# Fitting a nanobody to a glutaredoxin

Acidic side chains and tyrosines shared this site on the glutaredoxin of Porcincola intestinalis. The problem was to cover aromatic rings while giving charges and hydroxyls partners worth the water they lost. All structures and changes in binding here were computed, and none was verified experimentally.

Target sequence: MKQVKAFILSGCPYCKKARLAYNELCENNASYREVPVDWILEDQQPDIADQYDYYYTPTMYVDEQKVYESHPGQTYEEIRDEVEKVLKAALA

Starting nanobody: EVQLVESGGGLVQAGGSLRLSCAASGSTSDVRYIGWYRQAPGKQRVVVASISIYGKIRYSNSVKGRFTISRDNAKNTVYLQMNSLKPEDTAVYYCWLLSFKGVNYWGQGTQVTVSS

Structure prediction before any mutation:
Amino acid sequence: MKQVKAFILSGCPYCKKARLAYNELCENNASYREVPVDWILEDQQPDIADQYDYYYTPTMYVDEQKVYESHPGQTYEEIRDEVEKVLKAALA
Amino acid sequence: EVQLVESGGGLVQAGGSLRLSCAASGSTSDVRYIGWYRQAPGKQRVVVASISIYGKIRYSNSVKGRFTISRDNAKNTVYLQMNSLKPEDTAVYYCWLLSFKGVNYWGQGTQVTVSS
């Protein structure tokens, strides 16, 4: 089972939506709860975040490969679909 | 609000060098990244180089070893030294700033043309 790293910023609206989407997905599918997800606050752990090549938050890696990087204008449903792709990639 | 003004673009022969400058003004306390993007004709704007507020410098693979990004905090200015220029470096170069709030700021762009 692969590990997920999710880079976020304090006060980021898309990061809040991604966390809510993660909770919804895990409530509706027990397999997703087993994926190890490390939620990393860039503003608290800049030394870790600086090792990764992203600009926008949230950004999610599966075993060090970027799977999702946020962009402006995403809806909750679009963010949820992306988070689900990340969880599926970790389970594959 | 942030204003970014580029200078230093122009026409240069392959193998030559150019130095771009970007002066930043306005409310710059919220800066998370500052750097350079470029846009070739018919292509998407892509990152060239960046400096994070934490001090990390990144380069795209296509320019690594040839371009050097630097900043002068006292002058609130960022530079891009471009050496060993190739025709594929021809593009409009944009100074870019990303805030902690996720807001992008762009300069007007400066044309760099590299003749073969």
């Amino acid at each position: 089972m692969k590990q997920v790293k999710a880079f976020i910023l304090s006060g980021c609206p898309y990061c809040k939506k991604a966390r809510l989407a993660y909770n919804e997905l895990c409530e509706n599918n027990a397999s997703y709860r087993e994926v190890p997800v490390d939620w990393i606050l860039e503003d608290q752990q800049p030394d870790i975040a600086d090792q990764y090549d992203y600009y926008y938050t949230p950004t999610m890696y599966v075993d060090e490969q970027k799977v999702y990087e946020s962009h402006p204008g995403q809806t909750y449903e679009e963010i949820r679909d992306e988070v689900e792709k990340v969880l599926k990639a970790a389970l594959a | 609000e942030v204003q970014l003004v580029e200078s230093g673009g122009g026409l240069v022969q392959a193998g030559g060098s150019l130095r771009l400058s970007c002066a930043a003004s306005g409310s710059t306390s919220d800066v998370r990244y500052i750097g350079w993007y470029r846009q070739a004709p018919g292509k998407q704007r892509v990152v060239v180089a960046s400096i994070s507020i934490y001090g990390k410098i990144r380069y795209s693979n296509s320019v690594k070893g040839r371009f050097t990004i630097s900043r002068d905090n006292a002058k609130n200015t960022v530079y891009l030294q471009m050496n060993s220029l190739k025709p594929e470096d021809t593009a409009v170069y944009y100074c870019w700033l990303l805030s902690f709030k996720g807001v992008n700021y762009w300069g007007q762009g400066t044309q760099v043309t590299v003749s073969s």

Numbering runs sequentially along each chain, without an antibody scheme. Mutated residues are always the binder's, and their contact partners the target's. Each round modified the running best, initially the starting nanobody.

## Round 1: R32M/R58E

Arg32 in CDR1 formed a salt bridge with target Glu42, lay against Leu9 and hydrogen-bonded to the Tyr55 backbone. Arg58 in CDR2 touched target Asp53 and bonded to the Tyr52 backbone. Checked in silico, R32M/R58E looked like a large downgrade. No reliable pose emerged, plausibly because both positive charges had been removed beside acids.

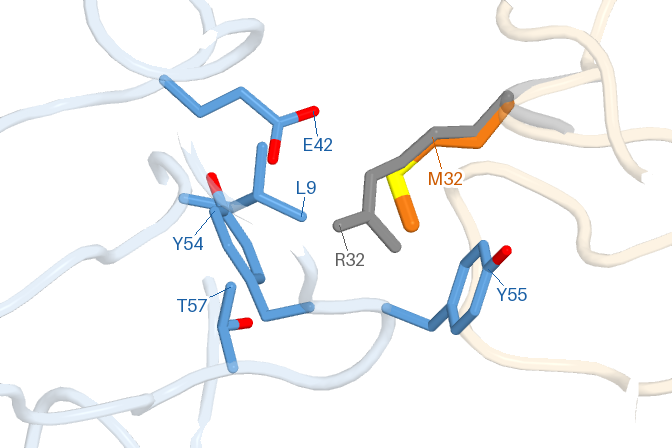
R32M overlaid on the earlier pose near target Leu9, Glu42 and Tyr55, with the old side chain gray, the new orange and target residues blue. Each close-up shows one of several predicted models, with close polar atoms joined by dashes; the text goes by what most predictions agree on, which may be fewer bonds.

## Round 2: R32Q/S52T

These mutations replaced Arg32 and CDR2's Ser52, which grazed target Asp50. According to the prediction, the binder became much worse at holding the target. Its placement was uncertain. Glutamine can donate hydrogen bonds but probably could not substitute for the salt bridge.

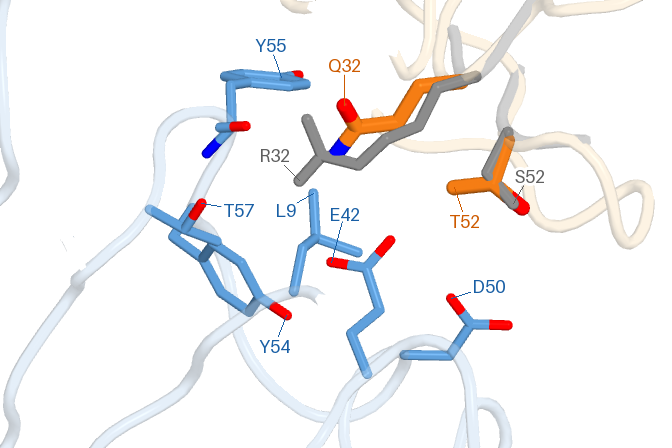
R32Q/S52T overlaid on the earlier pose near target Glu42, Asp50 and Tyr55.

## Round 3: Y54K/F100V

The binder's Tyr54 in CDR2 hydrogen-bonded to target Glu42 and rested on Pro46, while Phe100 in CDR3 covered Leu9. Swapping in Y54K/F100V was expected to leave a far weaker binder. No convincing complex formed. Losing both rings may have cost too much packing.

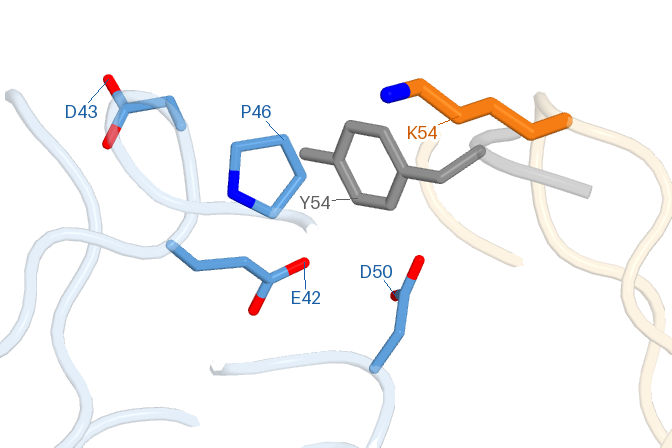
Y54K beside target Glu42, Pro46 and Asp50.

## Round 4: Y33H/Y54R

Tyr33 in CDR1 leaned on target Tyr55, and the binder's Tyr54 met Glu42 and Pro46. In silico, Y33H/Y54R looked like an upgrade, and it became the running best.

His33 preserved the ring contact. Arg54 stayed on Pro46 and formed salt bridges with Glu42 and Asp50. Nearby, binder Lys56 gained a bond to the Asp50 backbone, and Arg58 a salt bridge with Asp53. Arginine's broad, charged tip likely suited these clustered acids, although His33 may also have contributed.

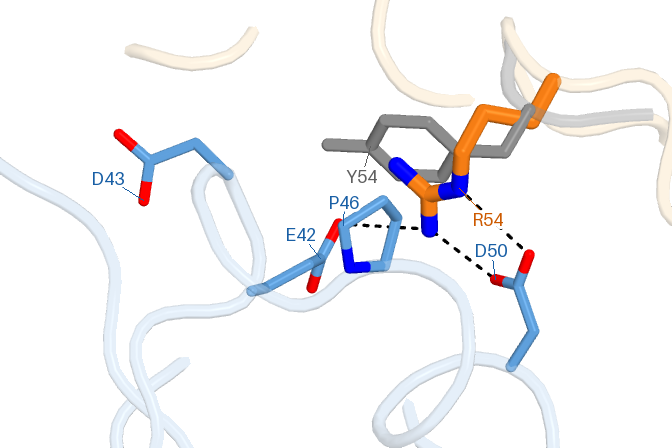
Y54R beside target Glu42, Pro46 and Asp50.

## Round 5: R32Y/K56T/F100E

Alongside Arg32 and Phe100, both on target Leu9, this round changed CDR2's Lys56, which bonded to the Asp50 and Tyr52 backbones. The prediction made the binder much worse at holding on. It had no dependable pose, perhaps because a sharp shift toward negative charge suited the acidic surface poorly.

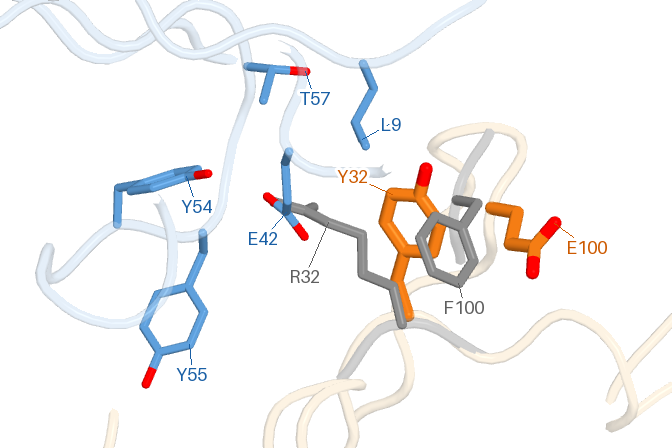
R32Y and F100E overlaid on the earlier pose near target Leu9, Glu42 and Tyr55.

## Round 6: S50V/R58K

Ser50 in CDR2 hydrogen-bonded to target Tyr55. Arg58 paired with Asp53 and bonded to the backbones of target Tyr52 and Tyr54. Swapping in S50V/R58K left a far weaker predicted binder. The model found no clear pose. Valine lacks serine's hydroxyl, a possible cause that could not be separated from the lysine's effect.

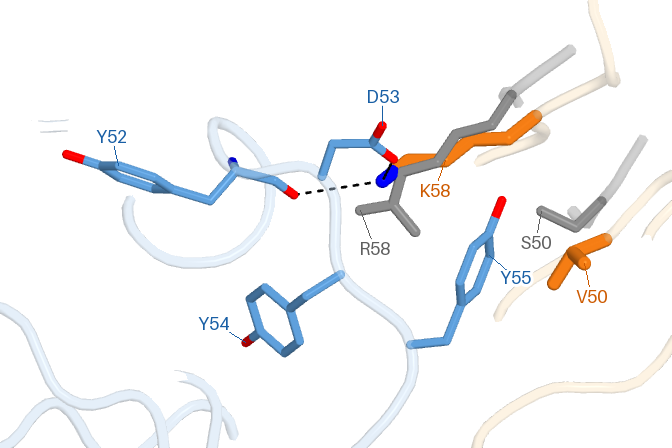
S50V/R58K beside target Tyr52, Asp53, Tyr54 and Tyr55.

## Round 7: S50T/N104E

Ser50 bonded to target Tyr55, and CDR3's Asn104 both touched and bonded to Tyr56. Checked computationally, S50T/N104E looked like an upgrade and was carried forward.

Both new residues kept those contacts, while Arg58 lost its bond to the Tyr52 backbone. The contacts did not explain the gain. Threonine's extra methyl may have improved the fit, or glutamate may have accepted a stronger hydrogen bond.

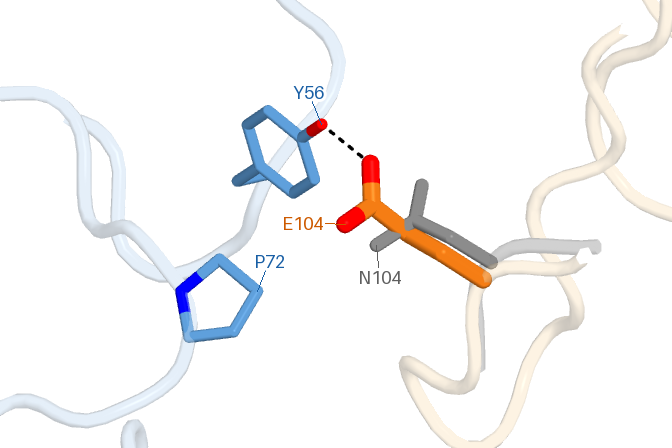
N104E beside target Tyr56 and Pro72.

## Round 8: R58K/K101R/G102S

Arg58 engaged target Asp53, Tyr54 and Tyr55 but sat near the like-charged Lys66. Lys101 and Gly102 in CDR3 made no lasting contact. According to the prediction, the binder held the target better, making this the running best.

Lys58 kept the Asp53 salt bridge and Tyr55 packing without approaching Lys66, though binder Lys56 lost a salt bridge to Asp53. Arg101 merely brushed target Gly11, Cys12 and Pro13. Ser102 settled against Cys12 and Tyr14 and hydrogen-bonded to Thr57, while binder Glu104 reached Pro72. A wider footprint and less repulsion could both have helped. Lysine's acceptability here also cast suspicion on valine in round 6.

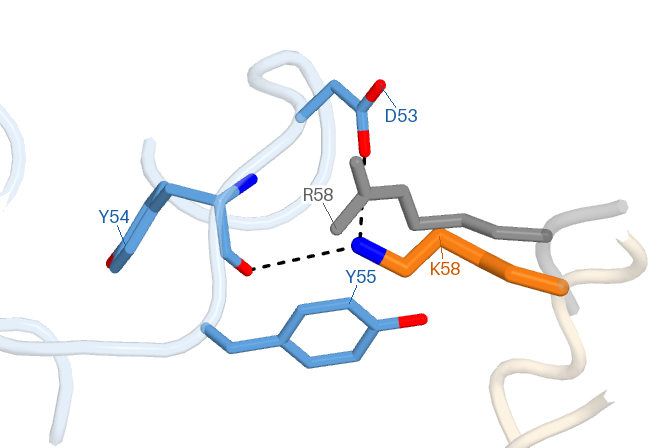
R58K beside target Asp53, Tyr54 and Tyr55.

## Round 9: R32L/W96L

Arg32 paired with target Glu42, and CDR3's Trp96 lay against Tyr55. Swapping in two leucines was predicted to weaken binding greatly. No trustworthy pose remained. Leucine presumably replaced neither arginine's charge nor tryptophan's broad face.

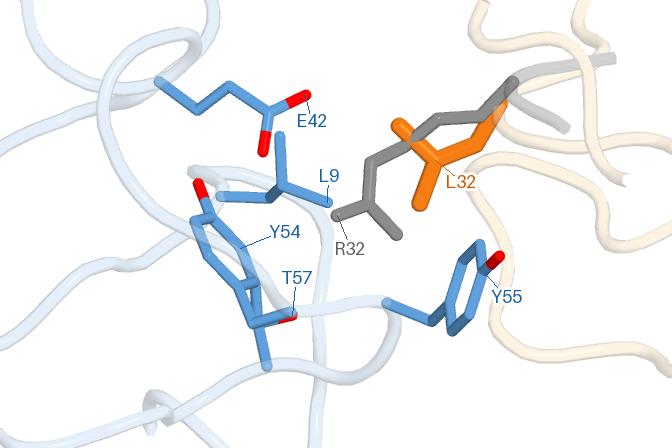
R32L overlaid on the earlier pose near target Leu9, Glu42 and Tyr55.

## Round 10: K58Y/S102T

Lys58 paired with target Asp53, while Ser102 met Cys12, Tyr14 and Thr57. In silico, K58Y/S102T looked like a steep downgrade.

Tyr58 touched Tyr55 but lacked the salt bridge, and Thr102 retained only Cys12. Framework Val47 left target Tyr55, and Glu104 lost its packing on Tyr56 and Pro72. The bulkier residues may have displaced the binder.

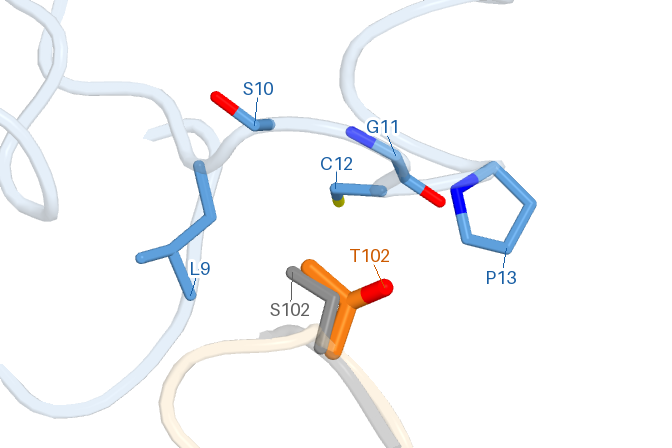
S102T near target Gly11, Cys12 and Pro13, with the old binder overlaid on the new pose.

## Round 11: R54Y/F100L

Arg54 bridged target Glu42 and Asp50, and Phe100 covered Leu9. The prediction made this variant much worse at holding the target.

The restored tyrosine hydrogen-bonded to Glu42 but formed no salt bridges, Leu100 scarcely reached Leu9, and Ser102 lost its Thr57 bond. Charge pairing and packing both appeared to suffer.

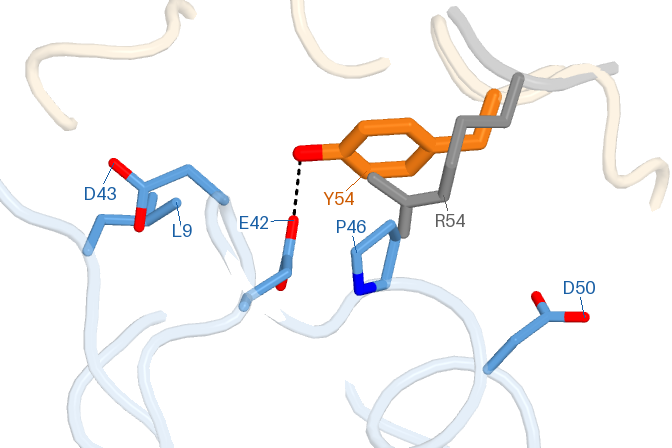
R54Y beside target Leu9, Glu42, Pro46 and Asp50.

## Round 12: R54Y/W96I

Arg54, between the target's acids, changed together with Trp96, on Tyr55. Swapping in R54Y/W96I left a far weaker computed binder. It lacked a credible pose. Since tyrosine at 54 had allowed one before, losing tryptophan was the likelier cause of that uncertainty.

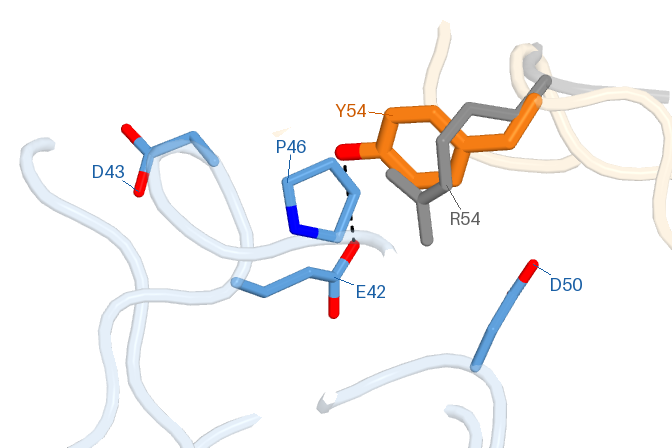
R54Y beside target Glu42, Pro46 and Asp50.

## Round 13: F100M/E104L

Phe100 covered target Leu9, while Glu104 bonded to Tyr56 and touched Pro72. Checked in silico, F100M/E104L looked like a downgrade.

Met100 only skimmed Leu9 and Asp43. Leu104 kept Pro72 but lost Tyr56, and binder Val47 slipped off Tyr55. Hydrophobicity alone apparently replaced neither the ring's shape nor the hydrogen bond.

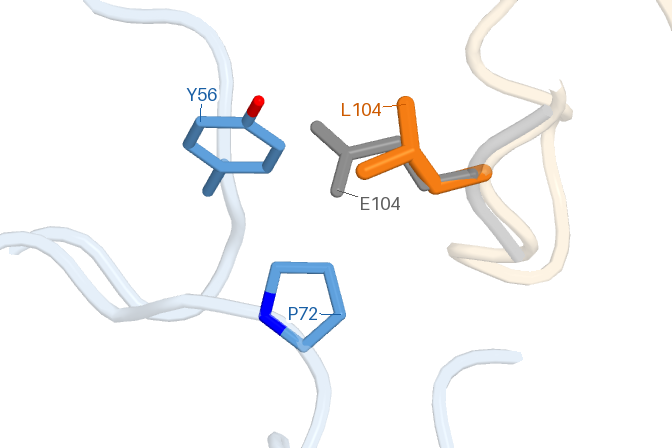
E104L beside target Tyr56 and Pro72.

## Round 14: R54N/L98Y/S102N

Arg54 paired with target Glu42 and Asp50, CDR3's Leu98 touched Tyr55 and Tyr56, and Ser102 bonded to Thr57. According to the prediction, the binder's hold became much worse. Its pose was unresolved, possibly through lost charge combined with crowding by the larger CDR3 residues.

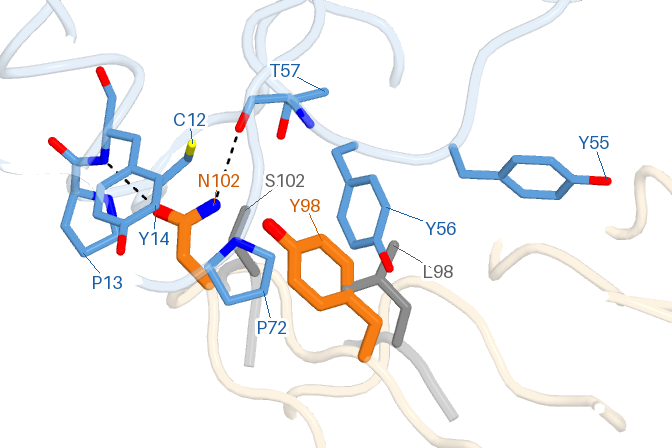
L98Y and S102N near target Cys12, Tyr14, Tyr55, Tyr56 and Thr57.

## Round 15: R32F/S102A

Arg32 made polar contacts with target Glu42 and Tyr55, as Ser102 did with Thr57. Swapping in R32F/S102A was expected to give a far weaker binder. No firm placement emerged, perhaps because neither new side chain can form those bonds.

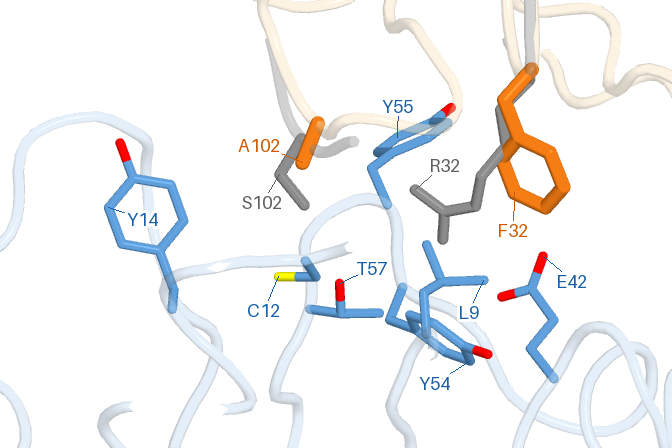
R32F/S102A overlaid on the earlier pose near target Cys12, Glu42, Tyr55 and Thr57.

## Round 16: R32S/K56R/R101I

Arg32 paired with target Glu42, Lys56 bonded to the Asp50 and Tyr52 backbones, and Arg101 brushed the region around Cys12. Computationally, the trio looked like a major downgrade. The complex could not be placed reliably. With charge conserved at 56 and little contact at 101, losing Arg32 was the leading suspect.

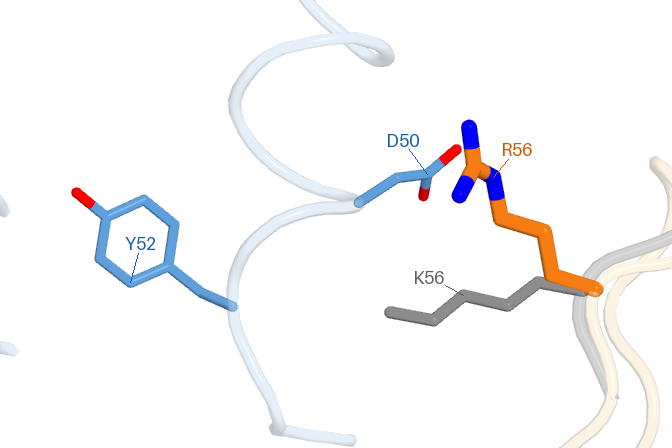
K56R overlaid on the earlier pose near target Asp50 and Tyr52.

## Round 17: T50N/F100Y/E104D

Thr50 bonded to target Tyr55, Phe100 covered Leu9, and Glu104 met Tyr56 and Pro72. The prediction made the binder much worse at holding the target.

The hydrogen bonds and Leu9 contact survived, but the shorter Asp104 missed Pro72. Binder Arg54 stopped packing against Glu42, and Lys58 against Tyr55. These modest losses did not fully explain so large a drop.

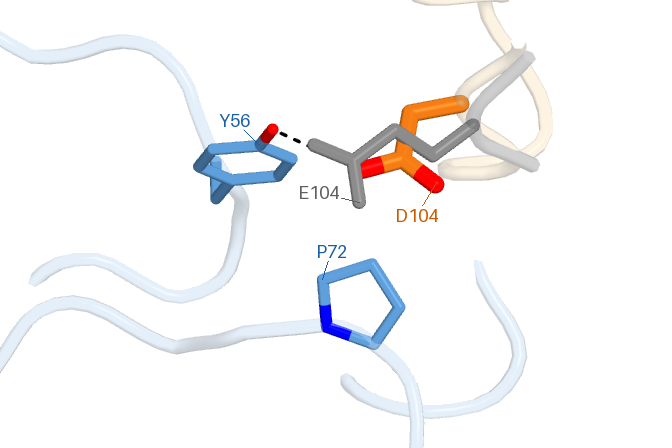
E104D beside target Tyr56 and Pro72.

## Round 18: R54P/F100K

Arg54 engaged target Glu42, Pro46 and Asp50, and Phe100 rested on Leu9. Swapping in R54P/F100K left a far weaker modelled binder.

Pro54 made no persistent contact, and Lys100 only grazed Leu9 and Ser10. Binder His33 gained a bond to the Tyr55 backbone, but Leu98 left Tyr55 and Ser102 left Cys12. Losing the salt bridges and the ring probably loosened the interface.

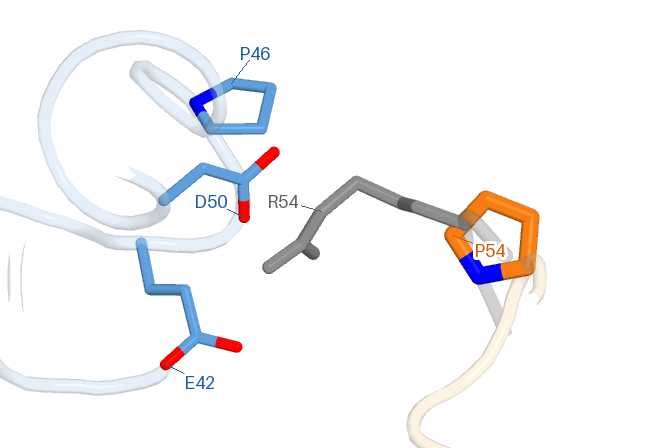
R54P beside target Glu42, Pro46 and Asp50.

## Round 19: R32F/S102G

Arg32 paired with target Glu42, and Ser102 bonded to Thr57. Checked in silico, R32F/S102G looked like a severe downgrade. No pose could be trusted. Glycine at 102 had been compatible with earlier complexes, which pointed toward the missing arginine.

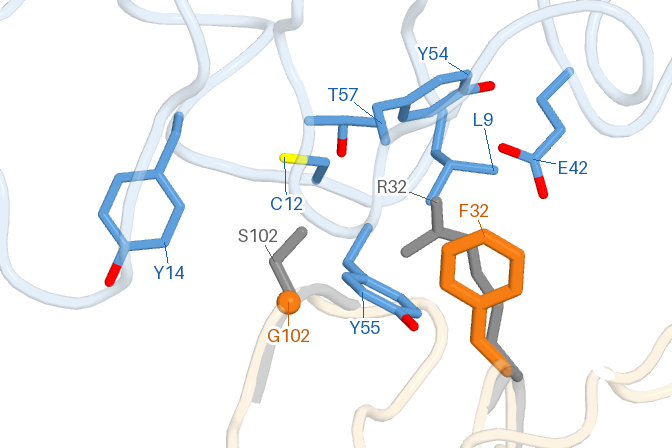
R32F/S102G overlaid on the earlier pose near target Cys12, Glu42, Tyr55 and Thr57.

## The resulting design

The overall best came from round 8 and carried Y33H/S50T/Y54R/R58K/K101R/G102S/N104E. Its modelled interface was confident, and it was predicted to bind far better than the starting nanobody.

Final sequence: EVQLVESGGGLVQAGGSLRLSCAASGSTSDVRHIGWYRQAPGKQRVVVATISIRGKIKYSNSVKGRFTISRDNAKNTVYLQMNSLKPEDTAVYYCWLLSFRSVEYWGQGTQVTVSS

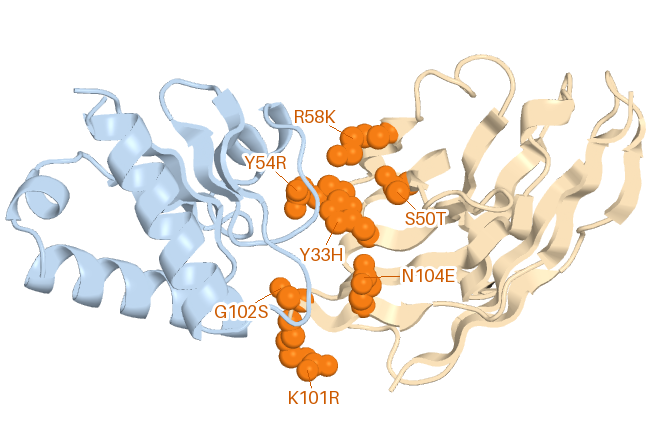
The final complex, with the target pale blue, the binder pale orange and side chains differing from the start as orange spheres.

## What this target wants

The predictions favored positive side chains facing the target's acids: Arg32 at Glu42, Arg54 between Glu42 and Asp50, Lys56 beside Asp50, and Lys58 at Asp53. Every variant lacking Arg32 lost a reliable pose.

They also favored surrounding target Tyr55 with the binder's His33, Val47, Trp96 and Leu98, plus a small hydroxyl-bearing residue at 50. Elsewhere, the preferred residues were phenylalanine at 100 over target Leu9, serine at 102 bonding to Thr57, and glutamate at 104 reaching Tyr56 and Pro72.

The predictions argued against removing those positive charges, giving up the rings at 96 and 100, enlarging residue 102, or making 50 or 104 nonpolar. Because mutations always came in groups, each single-position preference remained an inference.